Q: The target is TusB, a sulfurtransferase complex subunit from Gammaproteobacteria: MGALHIVSRGGFAPSSLATCLRFLHPGDVLLLVDAAVEAAVHGSPGARQLAALPAGVTVRVLVSSLLEAGSAGRRLIKGAEFVDFDGFVDLADACTTSVSWG

The starting nanobody is: QVQLAESGGGLVQPGGSLRLSCSASGGHPYPYEEGWYRQAPGKQRELVASIDVLGDGTTNYADSVKGRFTISRDNVEKRVYLEMNNLKPEDTAVYYCNAETNSGEYWGQGTQVTVSS

The two are predicted to dock like this:
Amino acid sequence: MGALHIVSRGGFAPSSLATCLRFLHPGDVLLLVDAAVEAAVHGSPGARQLAALPAGVTVRVLVSSLLEAGSAGRRLIKGAEFVDFDGFVDLADACTTSVSWG
Amino acid sequence: QVQLAESGGGLVQPGGSLRLSCSASGGHPYPYEEGWYRQAPGKQRELVASIDVLGDGTTNYADSVKGRFTISRDNVEKRVYLEMNNLKPEDTAVYYCNAETNSGEYWGQGTQVTVSS
Repeated sequence: MGALHIVSRGGFAPSSLATCLRFLHPGDVLLLVDAAVEAAVHGSPGARQLAALPAGVTVRVLVSSLLEAGSAGRRLIKGAEFVDFDGFVDLADACTTSVSWG
Repeated sequence: QVQLAESGGGLVQPGGSLRLSCSASGGHPYPYEEGWYRQAPGKQRELVASIDVLGDGTTNYADSVKGRFTISRDNVEKRVYLEMNNLKPEDTAVYYCNAETNSGEYWGQGTQVTVSS
């Protein structure tokens, strides 16, 4: 059971995500919320940073944040999945601790 | 583990109606499409109806059920429904709920619908 890393800063603040990536370990969950969700969209500028993720890191994207950003219908990078608020609560319950970035 | 659960199946006379319901439990990933499939004895599983979840709610139907069946989704309760009207013996099958996510598909265990006089 790993740590939940929540990244909320938008697509013009890659330093929060880049910083978070240095602290990820296998078994951790990366949850993208608010403006950060764009990084998980297939073909986005931010998606290259996620290509360097350590093996065993789970990527999740809050669906309501993506809908608010106007990116509905766009595919996520391979391995990422949407979660709604219930899924977020489940992740928080399943992880040993949580850390917010940005 | 993610699990889909169907309900609402049963035995009904020709011309009758049933309403199937599907819900998700566990760590189910949020789907971008959901639908209903059916499999009659000795036949291949076939799509009955589908609905876009993340898109504009576009629905699709098999030709054999158009005008008789309606798919819908309650986004608050995260339930998908299949309203089946004017049922025919040819609609007899096990009906399966399906959810398509970025990583793959999830299936329910199925619910039996039998249309017989």

How does it sit?

A: Binder Tyr30 in CDR1 pairs backbones with target Phe82, which Leu54 in CDR2 also touches. CDR3 hydrogen-bonds around target Glu81, and framework Lys78 forms salt bridges with target Asp84 and Asp86. Numbering is sequential along each chain, not an antibody scheme. Every structure and outcome here is computed, not measured.

Q: The first round swaps binder Val53, which has no steady target contact. Is p.Val53Ala neutral for binding?

A: Yes, it is predicted to be neutral. Alanine makes no steady contact either, and the start remains the running best.

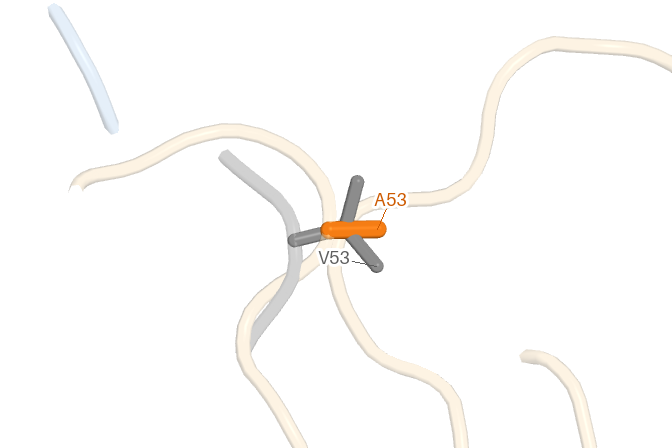
The p.Val53Ala site, old side chain gray and new orange, with no target residues (otherwise blue) close enough to draw. These views use one predicted model apiece and draw its polar contacts as dashes; the text counts only contacts that most of the models share.

Q: Binder Tyr30 touches target Val63, Phe82 and Asp84, while binder Asn102 bonds to target Ile77, Ala80 and Glu81. What do p.Tyr30Ser and p.Asn102Lys do to complex formation?

A: It is predicted to be strongly disfavoured, with no reliable placement. Two anchors probably go at once, so neither swap takes sole blame.

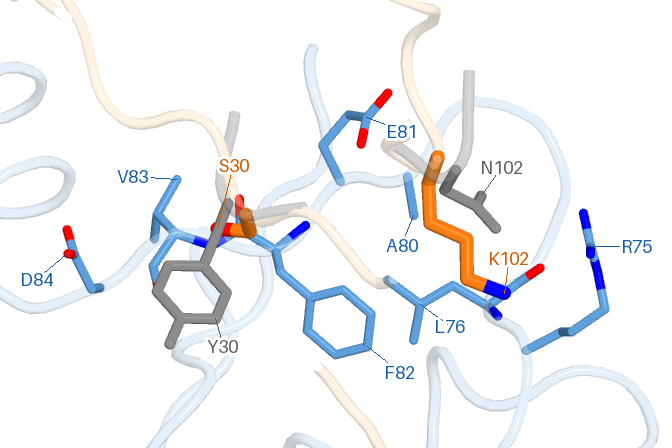
p.Tyr30Ser and p.Asn102Lys laid onto the earlier pose, near target Ala80 to Asp84.

Q: Binder Thr101 hydrogen-bonds to target Glu81. If we pair p.Thr101Arg with p.Tyr30Leu, removing that ring, do we lose affinity?

A: No, predicted affinity rises, and both swaps carry forward. Leu30 keeps the backbone pairing and lies against target Phe82, Val83 and Asp84, while Arg101 only grazes target Glu81. Binder His28 now reaches target Asp90. Leucine may fit better, but its share isn't isolated.

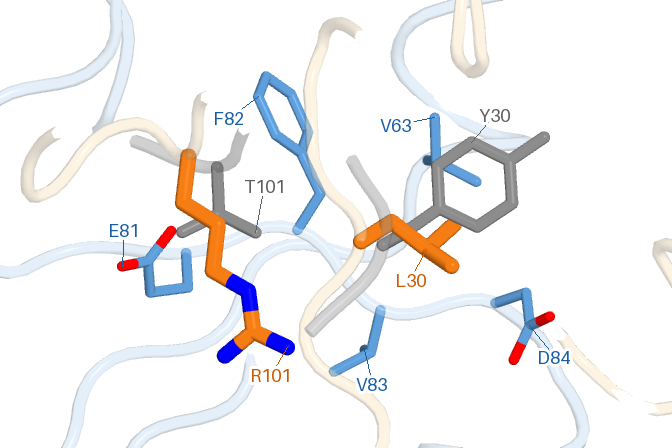
p.Tyr30Leu and p.Thr101Arg with target Val63 and Glu81 to Asp84.

Q: Binder Pro29 touches target Glu81, and binder Leu54 target Phe82; binder Gly55 and Gly104 lack steady contacts. Do p.Pro29Thr, p.Leu54Pro, p.Gly55Phe and p.Gly104Asp make a stronger binder or a weaker one?

A: A stronger one, as modelled, and the new running best. Thr29 adds target Arg60, Pro54 adds target Val63, and Phe55 covers target Leu67, Ala72, Gly73 and Phe82. Binder His28 gains target Arg60 and Leu91. Burying nonpolar surface plausibly outweighs placing Asp104 near the like-charged target Glu81 and losing contacts with target Arg74 and Leu76.

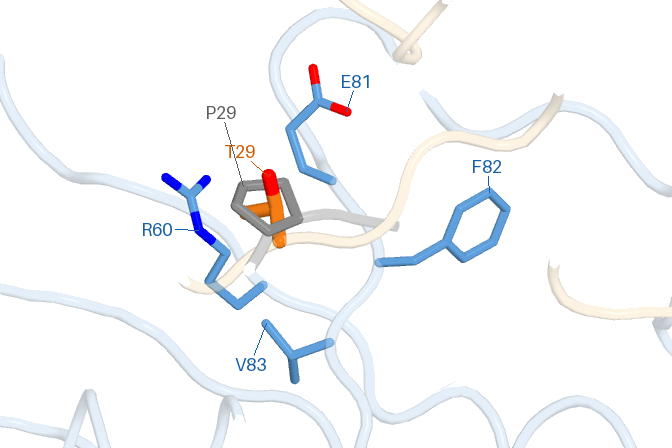
p.Pro29Thr with target Arg60 and Glu81 to Val83.

Q: Binder Asn102's side chain bonds to the backbone of target Ile77 and Ala80. What's the verdict on p.Asn102Ser?

A: Unfavourable; predicted binding goes down. Serine bonds to target Gly79 and Ala80 but seems too short for Ile77. Binder Ser103 also loses a bond to target Glu81.

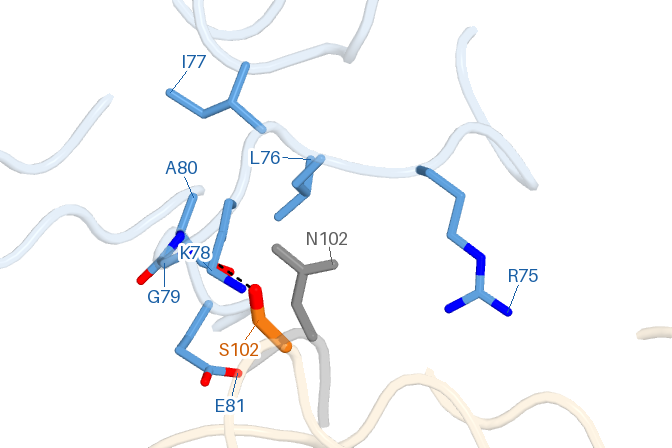
p.Asn102Ser with target Arg75 to Glu81.

Q: Binder Pro54 rests on target Val63 and Phe82. Is p.Pro54Gly neutral?

A: No, it is predicted to be detrimental. Glycine only brushes target Val63 and Leu67, probably giving up both nonpolar packing and loop stiffness.

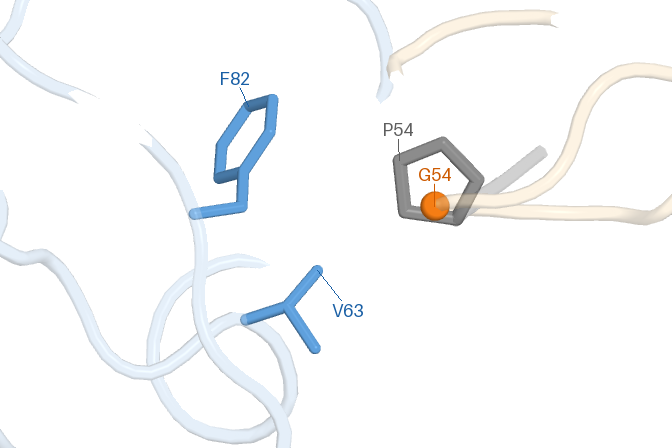
p.Pro54Gly with target Val63 and Phe82.

Q: Binder Tyr32 touches target Phe82, and binder Ser103 bonds to target Glu81 through backbone and side chain. How do p.Tyr32Phe and p.Ser103His affect complex formation?

A: It is predicted to be heavily disfavoured. Phe32 keeps its contact, but His103 shifts to target Lys78 and Gly79. Losing the glutamate bonds is the likely cost, though the missing tyrosine hydroxyl may contribute.

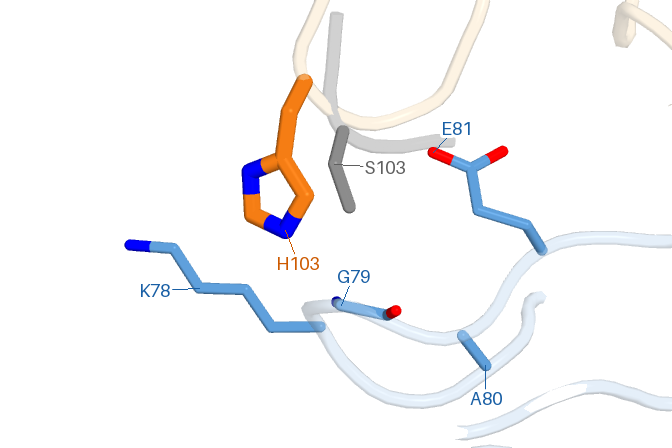
p.Ser103His with target Lys78 to Glu81.

Q: With binder Pro54 still on target Val63 and Phe82, and binder Ser103 on target Glu81, do p.Pro54Lys and p.Ser103Thr cost affinity?

A: Yes, predicted affinity falls sharply. Thr103 keeps the glutamate bonds, while Lys54 loses target Val63. A charge on that nonpolar patch is a plausible culprit, but the effects aren't separated.

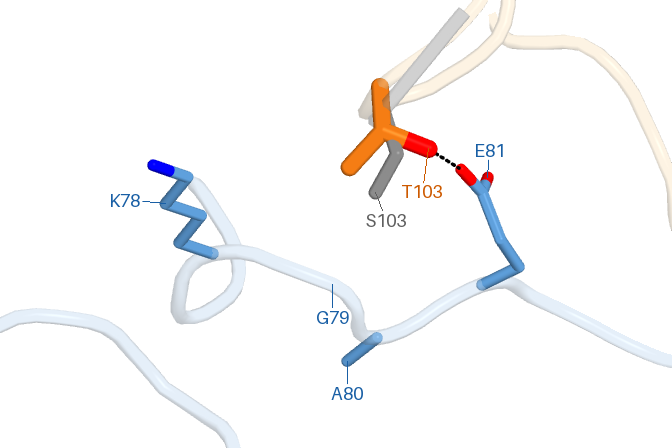
p.Ser103Thr with target Lys78 to Glu81.

Q: Binder Leu30 pairs with target Phe82 and touches Asp84; binder Arg101 leans on target Glu81. Is the reversion p.Leu30Tyr with p.Arg101Thr stronger or weaker than the running best?

A: Far weaker, by prediction. Tyr30 touches more target residues and Thr101 regains its hydrogen bond, but binder His28 loses target Arg60 and binder Pro54 loses target Val63. The larger ring may displace its neighbours.

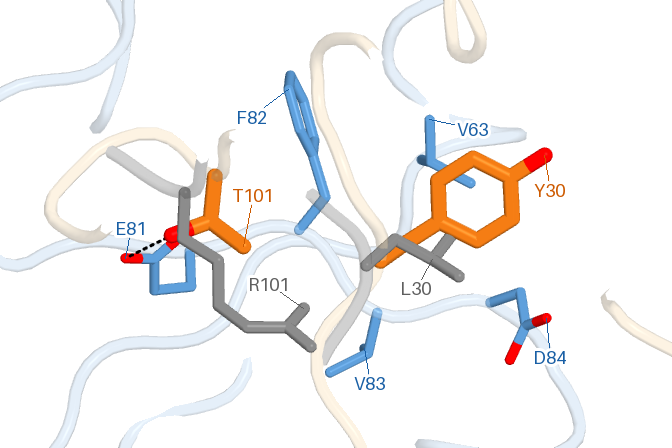
p.Leu30Tyr and p.Arg101Thr with target Val63 and Glu81 to Asp84.

Q: Binder His28 bonds to target Arg60 and nestles against it, Asp90 and Leu91. What verdict does p.His28Gln get?

A: Unfavourable; modelled binding drops. Glutamine retains only target Asp90, suggesting that the flat ring combines packing and hydrogen bonding better than a flexible amide.

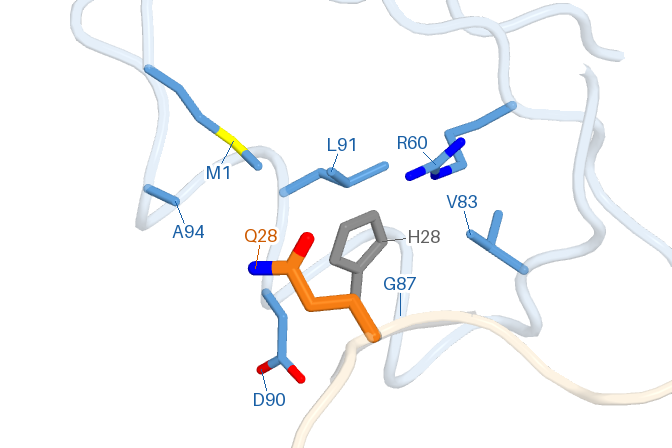
p.His28Gln with target Arg60, Asp90 and Leu91.

Q: Is p.Ser103Tyr, replacing the small side chain bonded to target Glu81, neutral?

A: No, the prediction is detrimental. Tyrosine lies against target Arg75 and Lys78 instead. Binder Thr29 and Arg101 gain polar contacts with target Glu81, but these apparently don't replace those lost from binder positions 102 and 103.

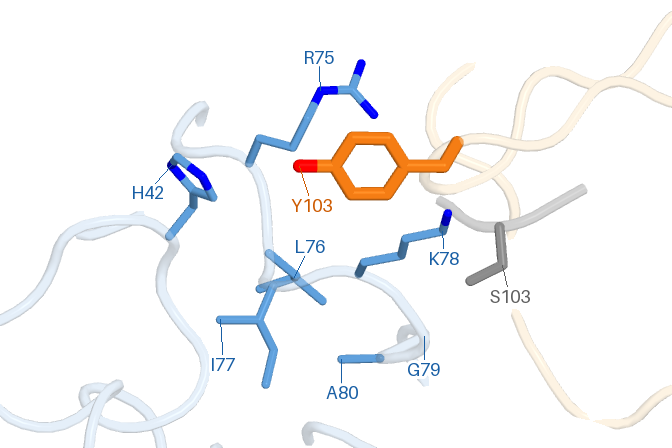
p.Ser103Tyr with target His42 and Arg75 to Ala80.

Q: Binder Pro31 grazes target Phe82, binder Phe55 covers the target's Leu67 patch, and binder Arg101 and Asp104 sit by target Glu81. What happens to complex formation with p.Pro31Ile, p.Phe55Asp, p.Arg101Asn and p.Asp104Gln?

A: It is predicted to be strongly disfavoured, and no dependable pose emerges. A carboxylate would suit that nonpolar patch poorly, though any of the swaps could contribute.

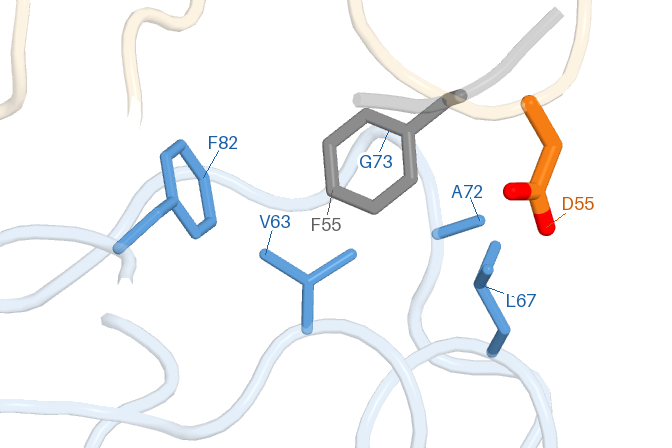
p.Phe55Asp laid onto the earlier pose, near target Leu67, Ala72, Gly73 and Phe82.

Q: If we make p.Leu30His, where leucine meets target Phe82 and Asp84, do we lose affinity?

A: Yes, predicted affinity falls steeply. Histidine keeps the backbone pairing and touches target Phe82 to Asp84, yet binder His28 loses target Arg60 and binder Pro54 loses target Phe82. Again, a ring here seems to unsettle nearby contacts.

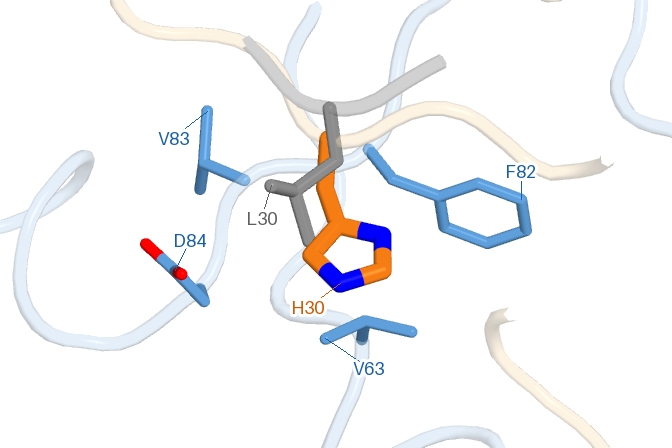
p.Leu30His with target Val63 and Phe82 to Asp84.

Q: Binder Leu30 and Phe55 both engage target Phe82 and its surroundings. Do p.Leu30Ala and p.Phe55Pro give a stronger or weaker binder?

A: A much weaker one is predicted, with no trustworthy pose. Both swaps shrink nonpolar side chains, and proline may also distort CDR2.

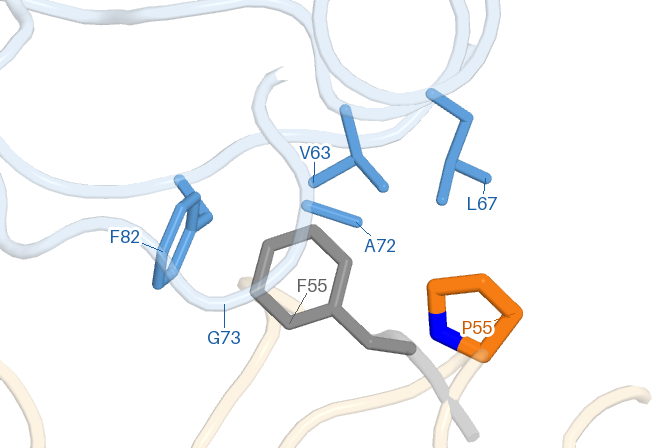
p.Phe55Pro laid onto the earlier pose, near target Leu67, Ala72, Gly73 and Phe82.

Q: Binder Arg101 rests against target Glu81 without a salt bridge. What's the verdict on p.Arg101Phe?

A: Favourable; predicted binding goes up, making this the running best. Phenylalanine only skims target Glu81, so the contacts don't explain the gain.

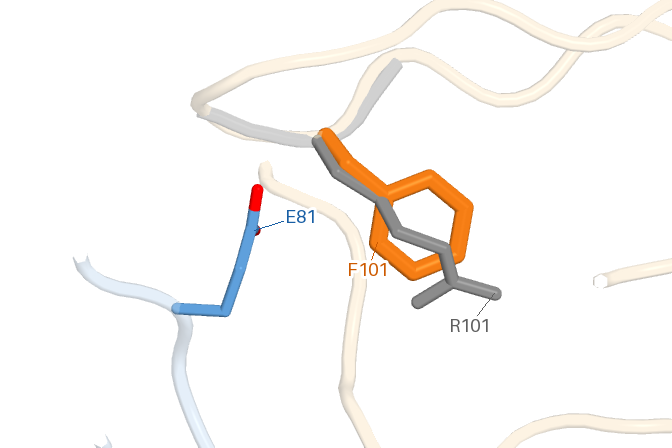
p.Arg101Phe with target Glu81.

Q: Binder Thr29 touches target Arg60 and Glu81. Is p.Thr29Asn neutral?

A: No, it is predicted to be detrimental. Asparagine keeps both contacts and bonds to target Arg60, but binder His28 loses its hold there. The neighbours may compete for that arginine.

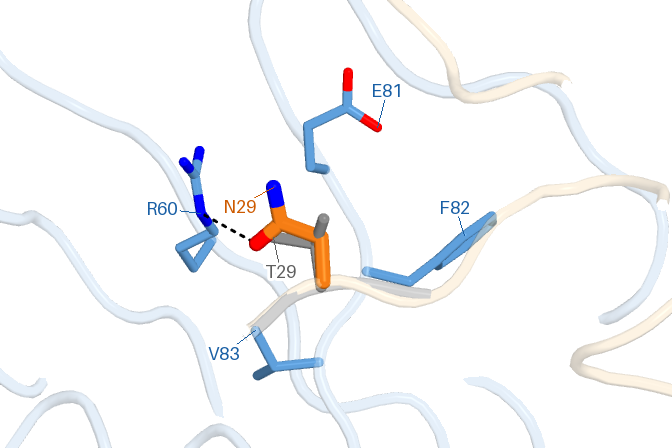
p.Thr29Asn with target Arg60 and Glu81 to Val83.

Q: Which design is best overall?

A: The one carrying p.Pro29Thr, p.Tyr30Leu, p.Leu54Pro, p.Gly55Phe, p.Thr101Phe and p.Gly104Asp. It is predicted to bind far better than the start, with a confidently modelled interface: QVQLAESGGGLVQPGGSLRLSCSASGGHTLPYEEGWYRQAPGKQRELVASIDVPFDGTTNYADSVKGRFTISRDNVEKRVYLEMNNLKPEDTAVYYCNAEFNSDEYWGQGTQVTVSS

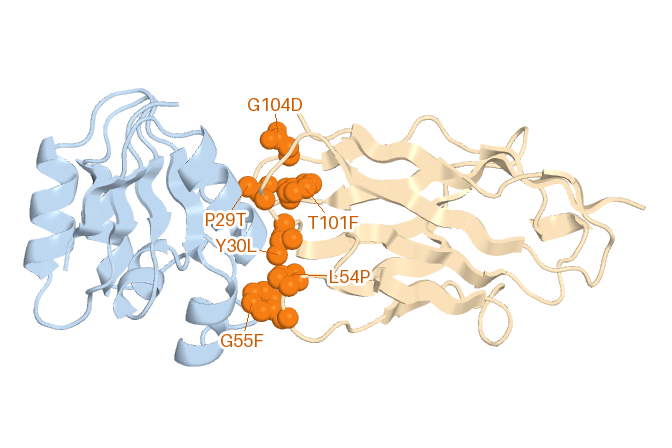
The final complex, target pale blue and binder pale orange, with side chains that differ from the start as orange spheres.

Q: What does this target want from a binder?

A: The predictions favour backbone pairing with target Phe82, surrounded by nonpolar binder side chains: leucine at 30, proline at 54 and phenylalanine at 55. Around these, binder His28 holds target Arg60, binder Asn102 reaches the target loop's backbone, and binder Ser103 bonds to target Glu81. Binder Lys78 keeps its salt bridges, though no round tests them, and phenylalanine is favoured at 101 for unclear reasons.

The predictions argue against rings at binder position 30, glycine at 54, a shorter side chain at 102 and bulk at 103. Charges at 54 or 55 look risky too, although they appear only in combined swaps. A new contact tends not to pay when it costs a neighbour its own.